# Tuning a minibinder against an MgtE domain-containing protein

The target was a magnesium transporter MgtE intracellular domain-containing protein from Candidatus Sneabacter namystus, possibly represented here by a single domain. The binding site was a largely helical surface near the C-terminus of this sequence, mixing hydrophobic side chains with polar and charged ones.

Target sequence: MVIGHICVAQGEKSASITSKHEVKLFTQLSDRRKQLNRYEEDIEKKKAFLQAVECNIAKKVEELHELQKCIKKYQDTVQIQEDKKMRSLAKVYEGMNPKRAAQIFNELDLSILVKLVSQMKEVKVAPILSFMELQKAKELSVSLTKKID

Starting binder, 64 residues: SSSSSSLAAEARAIAAELAIRARRLKKRPGKNKKEKKKLKKKIKLILAMIPGFIKIAEKLEDDD

Predicted structure:
């Protein structure tokens, strides 16, 4: 694109931009350029601000992920200790006469019984179950199957 | 009598339901090794309860 203004004053009137029309046009173009420069500066400031916000959000997301991992590890540790305690108790009942163990199981609270049986060897549960009261054995089976989400 | 026979039928019905639930759990896709192992243990426990209920039913039938 070729943009050419030939400002040649024949009669030696003008070699400058003294025309009222030329001065007005130059002023309008200069004002428009200043306005565009201000817009450009505002855009760059907003870009820098948004980048800083993005960086800060990314850091907070990473912190939340690490905290979630720590909470999960703690919850797993607590569950392992609970299971260990219940497994120790389960071994006592596994070594007991099944008929005597069933008498105790009939008296245990259902919530404790479910946790206890979940930690027992399967081959040890069946004989004990056969000596339990039918209603209690039924409640145990429903609770165990319900726990399988 | 009829009371013991009714309870024996209930015990056998529970055993049948446990078999159905075990089959449904065997079809469930496991997502990782830990979940598959946990599910396998629960299935074994359910299957172990079945002969227990059958024995309860047999004892109730023998009381007749």
């Amino acid at each position: 694109m070729v943009i050419g203004h030939i400002c040649v004053a024949q009669g030696e009137k003008s070699a400058s931009i003294t025309s009222k029309h030329e001065v007005k046009l130059f002023t309008q173009l200069s004002d428009r350029r200043k306005q565009l420069n201000r817009y450009e500066e505002d855009i760059e400031k907003k870009k820098a601000f948004l980048q800083a916000v993005e960086c800060n959000i990314a850091k907070k997301v990473e912190e939340l992920h690490e905290l979630q991992k720590c909470i999960k590890k703690y919850q797993d540790t607590v569950q392992i200790q609970e299971d260990k305690k219940m497994r120790s108790l389960a071994k006592v009942y596994e070594g007991m006469n099944p008929k005597r163990a069933a008498q105790i199981f009939n008296e245990l609270d259902l919530s404790i019984l479910v946790k206890l049986v979940s930690q027992m060897k399967e081959v040890k549960v069946a004989p004990i179950l056969s000596f339990m009261e039918l209603q209690k054995a039924k409640e145990l089976s429903v609770s165990l199957t319900k726990k399988i989400d | 009598s009829s009371s013991s026979s009714s309870l024996a039928a209930e015990a056998r019905a529970i055993a049948a339901e446990l078999a159905i639930r075990a089959r449904r759990l065997k079809k469930r896709p496991g997502k990782n090794k830990k979940e598959k192992k946990k599910l396998k243990k629960k299935i074994k426990l359910i299957l172990a309860m079945i002969p227990g209920f059958i024995k309860i039913a047999e004892k109730l039938e023998d009381d007749d």

The minibinder met the site with two helices. Each candidate was built from the best design so far, called the template, and compared with it. All structures and changes in binding described here were predicted, and none was measured.

## 1. Phe53Ser

With Phe53Ser, the binder was predicted to bind far less tightly. Phe53, on the binder's second helix, had nestled among target Leu129, Leu134, Ala137, Lys138 and Ser141. The serine version had no reliable docking arrangement, probably because so small and polar a side chain left this mostly nonpolar pocket empty.

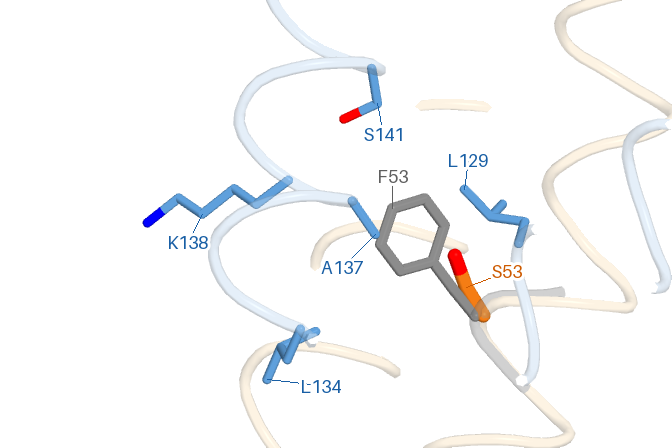
Phe53Ser overlaid on the earlier pose near target Leu129, Leu134 and Ala137, with the old side chain gray, the new one orange and target residues blue. Only one of the repeated predictions is pictured each time, with dashes for its possible hydrogen bonds; a bond that most other predictions lack is treated as absent in the text.

## 2. Glu10Ser + Met49Ile

Against the template, Glu10Ser + Met49Ile lost heavily on predicted binding. Binder Glu10, on the first helix, had formed a salt bridge with target Lys138, while Met49, on the second, lay against target Leu129, Ser141 and Leu144. The new complex could not be modelled with confidence. Either the missing charge or isoleucine's branching near the backbone could have been responsible.

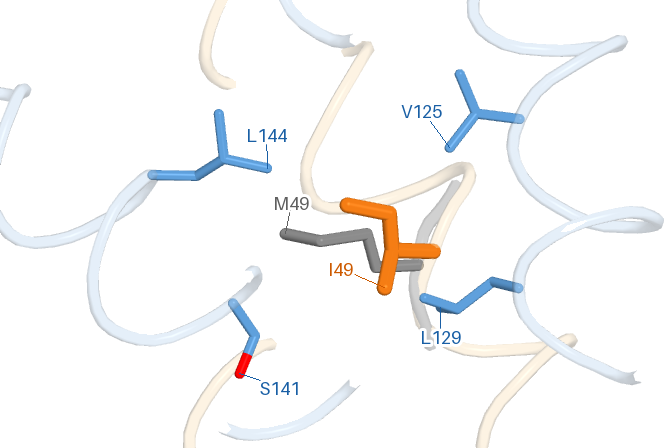
Met49Ile overlaid on the earlier pose near target Leu129, Ser141 and Leu144.

## 3. Glu10Asp + Met49Trp

With Glu10Asp + Met49Trp, the modelled grip was much worse, and no dependable pose emerged. Aspartate kept the charge but shortened the reach toward target Lys138, and tryptophan may have overfilled methionine's space. The two effects could not be separated.

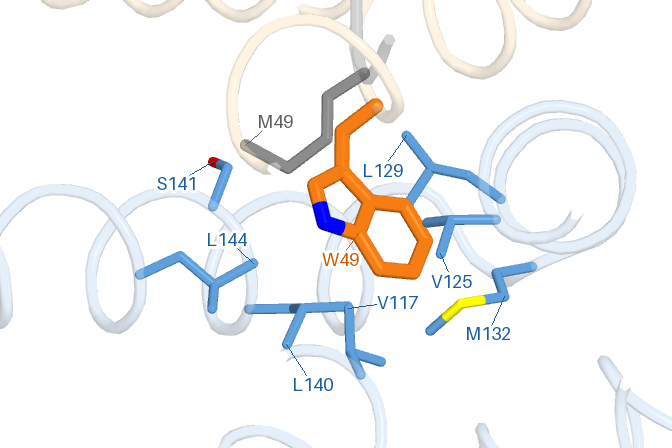
Met49Trp overlaid on the earlier pose near target Leu129, Leu140 and Leu144.

## 4. Arg21His

With Arg21His, the binder appeared in the model to bind about as tightly. Both side chains rested against target Thr145 from the first helix, suggesting that this contact did not require arginine. The template was retained.

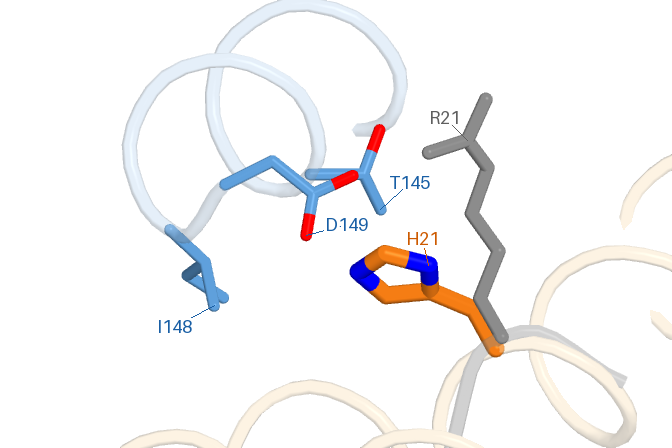
Arg21His beside target Thr145, Ile148 and Asp149.

## 5. Lys41Arg + Phe53His

Lys41Arg + Phe53His fell far behind the template in predicted binding. On the second helix, Lys41 had hydrogen-bonded to the backbone of target Ser118 and paired with target Glu122. Arginine preserved that charge, whereas histidine brought polarity into the Phe53 pocket. The placement of the binder became uncertain, and neither substitution could be singled out.

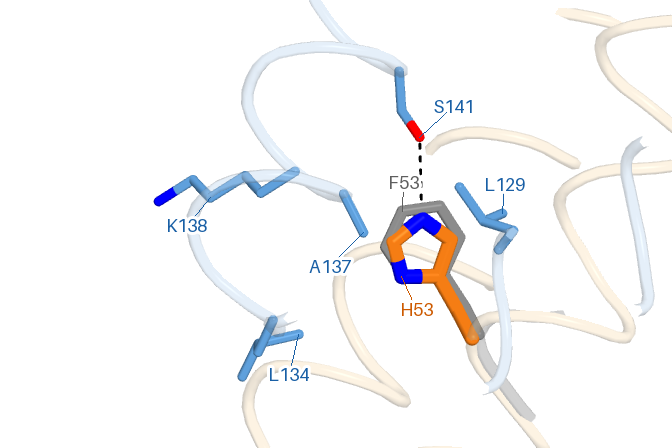
Phe53His among target Leu129, Leu134, Ala137, Lys138 and Ser141.

## 6. Lys42Phe + Ala48Met

With Lys42Phe + Ala48Met, the binder was expected to grip much worse. These second-helix positions had touched target Ile148 and Glu122, respectively. Both substitutions added bulk, so crowding was plausible, but there was no trustworthy pose to confirm it.

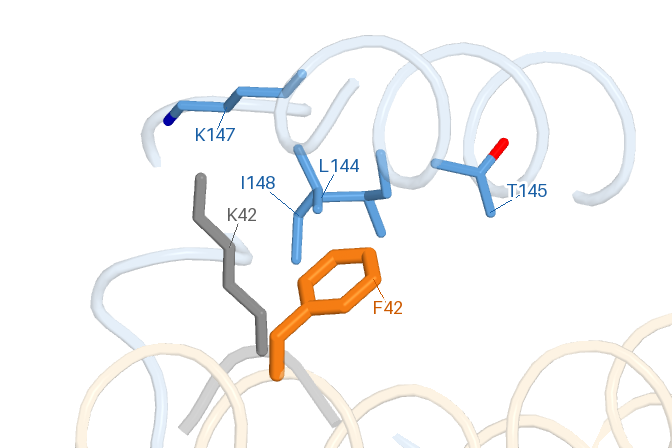
Lys42Phe near target Leu144, Thr145 and Ile148.

## 7. Lys55Pro

With Lys55Pro, computed binding was far weaker. Proline still touched target Ser130, as lysine had. However, binder Phe53 lost contact with target Lys138 and Ser141, and binder Lys59 lost its hydrogen bond to the Ser130 backbone. Proline cannot donate a backbone hydrogen bond and probably distorted the second helix.

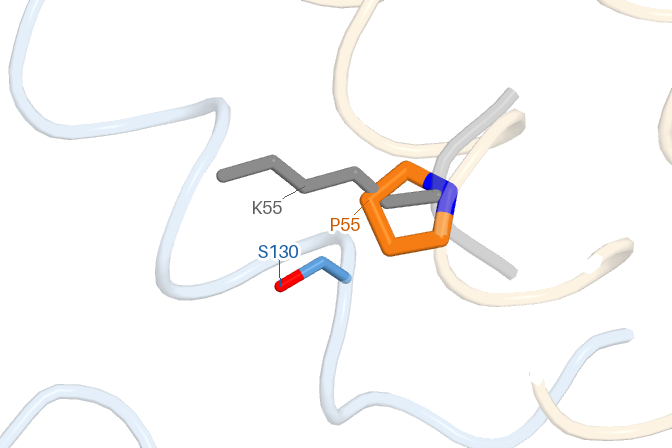
Lys55Pro beside target Ser130.

## 8. Phe53Tyr

Against the template, Phe53Tyr lost on predicted binding. Tyrosine kept most of the ring's packing and added hydrogen bonds to target Ser141 and the backbone of Ala137 and Lys138. These may not have repaid the cost of stripping water from a hydroxyl and burying it.

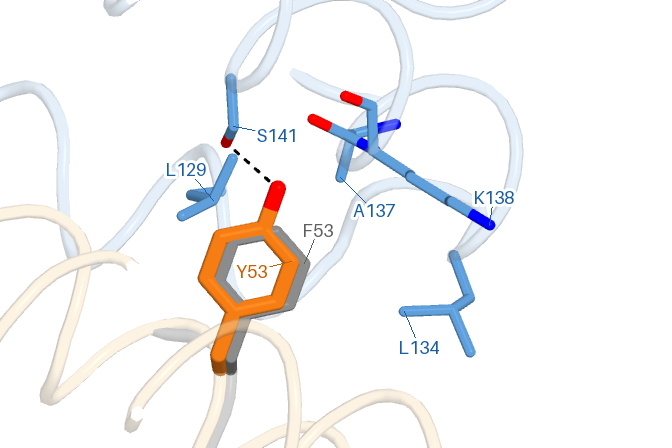
Phe53Tyr among target Leu134, Ala137, Lys138 and Ser141.

## 9. Lys42Ala + Lys59Arg

With Lys42Ala + Lys59Arg, the predicted grip improved. Alanine still touched target Ile148. Farther along the second helix, arginine kept lysine's hydrogen bond to the target Ser130 backbone and its packing against Phe131. The unchanged contacts did not explain the gain. This candidate became the template.

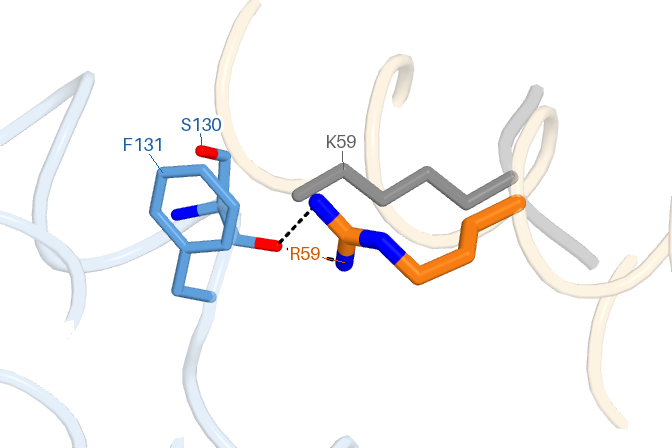
Lys59Arg beside target Ser130 and Phe131.

## 10. Ala11Phe + Gly52Arg

With Ala11Phe + Gly52Arg, the binder was computed to bind far less tightly and lacked a convincing pose. Ala11, on the first helix, had met target Leu134, while Gly52, on the second, only grazed target Ala126, Leu129 and Ser130. One or both positions may have had too little room for a large side chain.

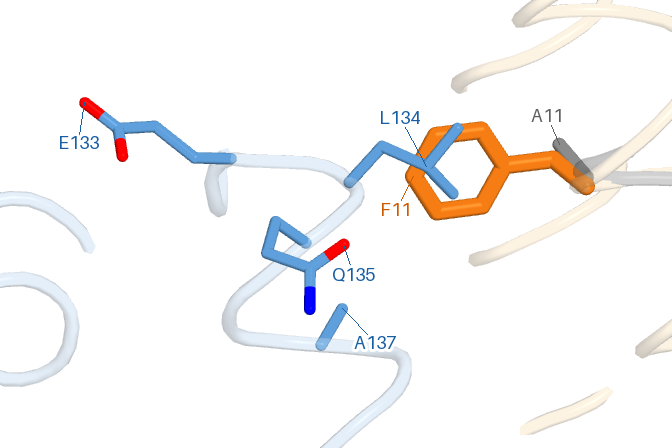
Ala11Phe overlaid on the earlier pose near target Leu134 and Ala137.

## 11. Glu10Trp + Ile46Tyr

Glu10Trp + Ile46Tyr lost to the template by a wide margin in predicted binding. Tryptophan removed the charge that paired with target Lys138. Tyrosine replaced a compact second-helix residue lying against target Thr145 and Ile148. With the docking unresolved, either change could have caused the loss.

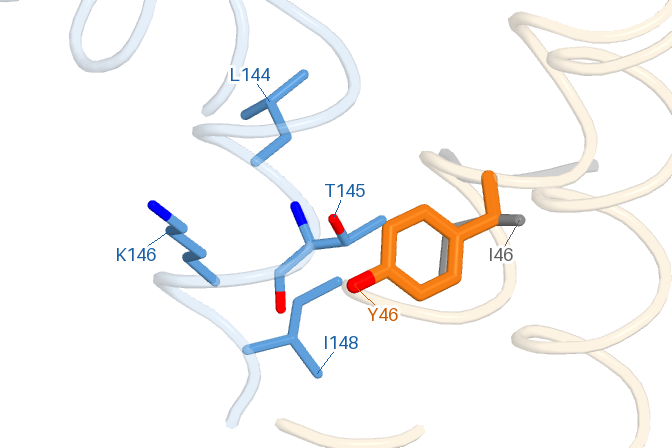
Ile46Tyr overlaid on the earlier pose near target Leu144, Thr145 and Ile148.

## 12. Phe53His

With Phe53His alone, the modelled grip was worse. Histidine touched target Ala137 and hydrogen-bonded to Ser141, but gave up packing against Leu129, Leu134 and Lys138. New contacts from binder Leu18 to Ser141 and binder Arg21 to Thr145 did not compensate. As with serine and tyrosine, polarity seemed to suit this pocket poorly.

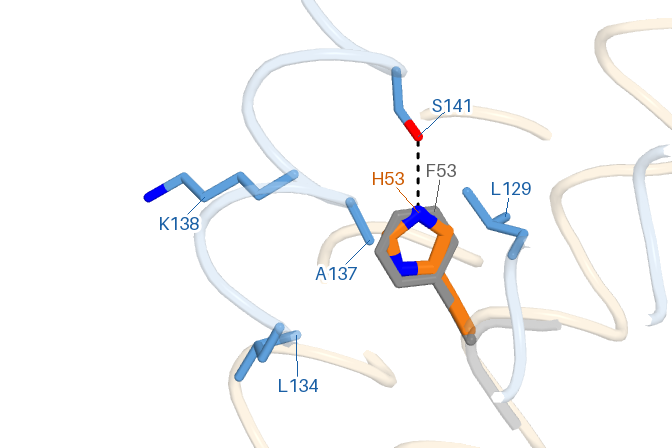
Phe53His among target Leu129, Leu134, Ala137 and Ser141.

## 13. Leu25Phe + Lys44Arg

With Leu25Phe + Lys44Arg, the binder was predicted to bind more tightly. Late in the first helix, phenylalanine kept leucine's contact with target Ile148 and also reached Asp149. On the second helix, arginine added a salt bridge to target Glu122, which lysine had merely touched.

Elsewhere, binder Arg28, in a loop, gained a hydrogen bond to the Ile148 backbone, and binder Glu10 and Leu18 gained packing on target Leu134 and Ser141, respectively. Either substitution may have helped, and both entered the template.

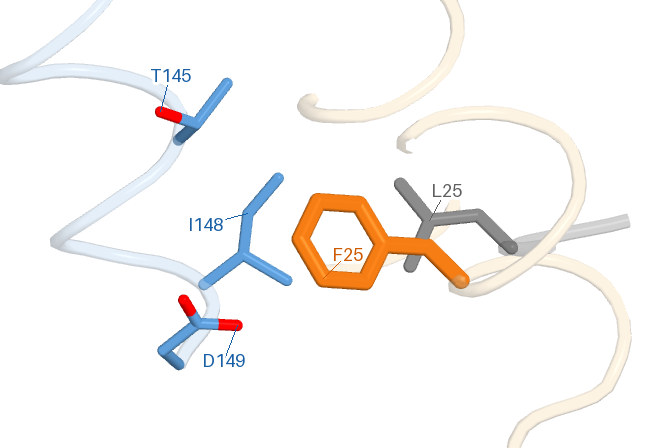
Leu25Phe beside target Thr145, Ile148 and Asp149.

## 14. Phe25Tyr

Against the template, Phe25Tyr won on predicted binding. The ring stayed on target Ile148, while the residue gained hydrogen bonds to target Asp149 and the Thr145 backbone. Binder Met49 also reached target Leu140. Unlike the pocket around position 53, this edge of the site offered an acidic partner, which probably made a hydroxyl worthwhile. Tyr25 was carried forward.

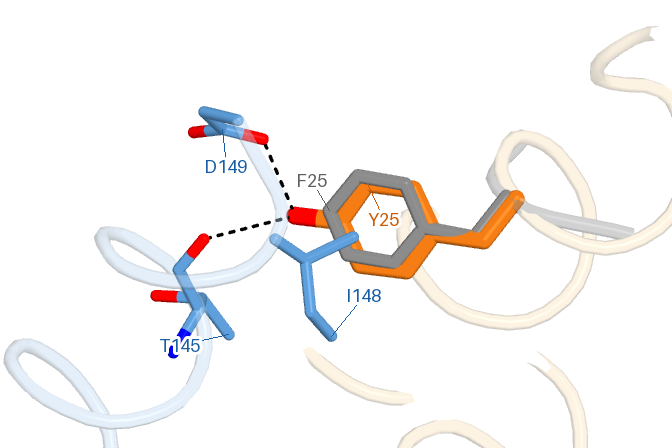
Phe25Tyr beside target Thr145, Ile148 and Asp149.

## 15. Met49Leu + Lys55Gly

With Met49Leu + Lys55Gly, the expected grip was about the same. Leucine kept target Leu129, Ser141 and Leu144 but lost Leu140, and glycine only brushed Ser130. Gains elsewhere, including binder Ile56 against target Leu129, may have offset losses such as binder Ala11 against target Leu134. The tie suggested that proline's earlier effect came from the backbone rather than the missing lysine. The template was unchanged.

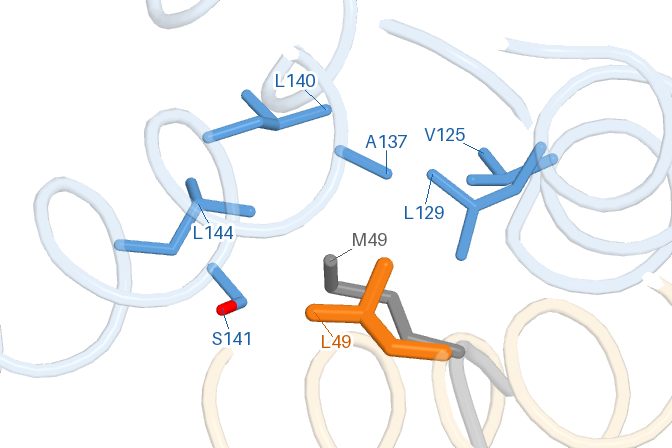
Met49Leu among target Leu129, Leu140, Ser141 and Leu144.

## 16. Met49Leu

With Met49Leu alone, the binder appeared in the model to bind about as tightly. Leucine held target Leu129 and Ser141 but not Leu140 or Leu144, and binder Ile46 took up contact with Leu144. A similarly sized hydrophobic residue seemed adequate, though the template kept methionine.

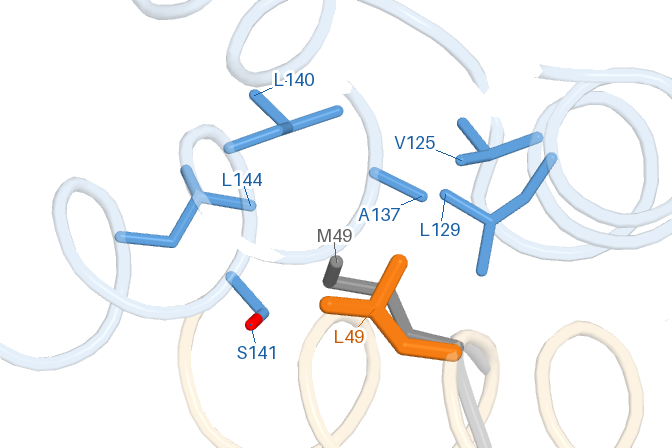
Met49Leu near target Leu129, Leu140, Ser141 and Leu144.

## 17. Tyr25Leu + Phe53His

Tyr25Leu + Phe53His trailed the template badly in predicted binding. Leucine kept target Ile148 but lost tyrosine's hydrogen bonds, and histidine again left both pocket leucines untouched. Binder Arg28 traded its Ile148 backbone bond for a salt bridge with target Asp149, and binder Arg21 bonded to the Thr145 backbone. Both substitutions probably contributed to the decline.

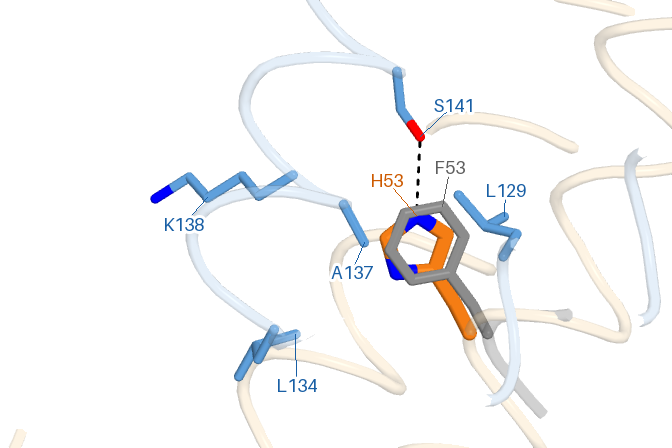
Phe53His near target Leu129, Leu134, Ala137 and Ser141.

## 18. Tyr25Ile

With Tyr25Ile, the computed grip was worse. Isoleucine still lay against target Ile148 but could not hydrogen-bond through its side chain to Thr145 or Asp149. Binder Met49 lost target Leu140, and a new salt bridge from binder Arg28 to Asp149 did not make up the difference. Hydrophobic contact alone seemed to be second best here.

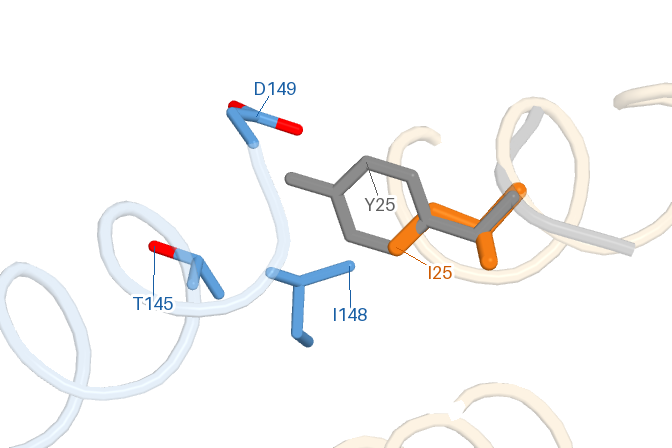
Tyr25Ile beside target Thr145, Ile148 and Asp149.

## 19. Arg21Phe + Phe53His

With Arg21Phe + Phe53His, predicted binding was far weaker. Phenylalanine touched target Thr145 and Asp149 but could not keep the salt bridge that Arg21 now made with Asp149. Binder Tyr25 lost its hydrogen bond to that aspartate and bonded to the Ile148 backbone, while binder Arg28 paired with Asp149. Histidine again covered little of its pocket, so the loss could not be assigned to Arg21Phe alone.

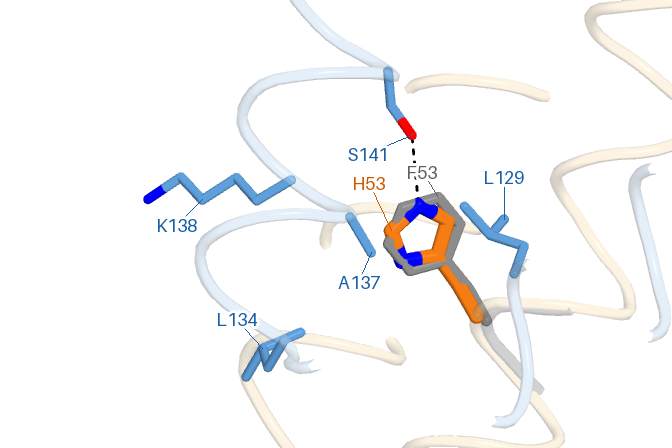
Phe53His among target Leu129, Leu134, Ala137, Lys138 and Ser141.

## What the target wanted from a binder

The best design was candidate 14, carrying Leu25Tyr + Lys42Ala + Lys44Arg + Lys59Arg. Its interface was modelled with confidence, and its predicted binding was far better than that of the starting design.

Final binder: SSSSSSLAAEARAIAAELAIRARRYKKRPGKNKKEKKKLKKAIRLILAMIPGFIKIAERLEDDD

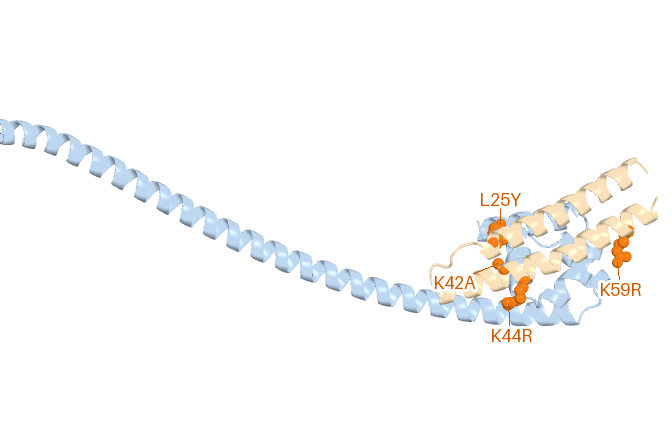
The final complex, with the target pale blue, the binder pale orange and side chains that differ from the start as orange spheres.

The predictions favored a hydrophobic center on the binder's second helix: phenylalanine at 53 and methionine or leucine at 49, flanked by Leu45, Ile46 and Ile56. At the edge, they favored tyrosine at 25, which combined packing on target Ile148 with hydrogen bonds to Thr145 and Asp149. Binder Glu10, Arg21 and Arg44 supplied complementary charges for target Lys138, Asp149 and Glu122, although their individual worth was not established. Arg44, Ala42 and Arg59 were supported only as members of pairs.

The predictions argued against polar side chains at binder position 53, even those that made hydrogen bonds, and against proline at 55. Added bulk at 11, 42, 46, 48, 49 or 52 also warranted caution, though it was only tried alongside a second substitution.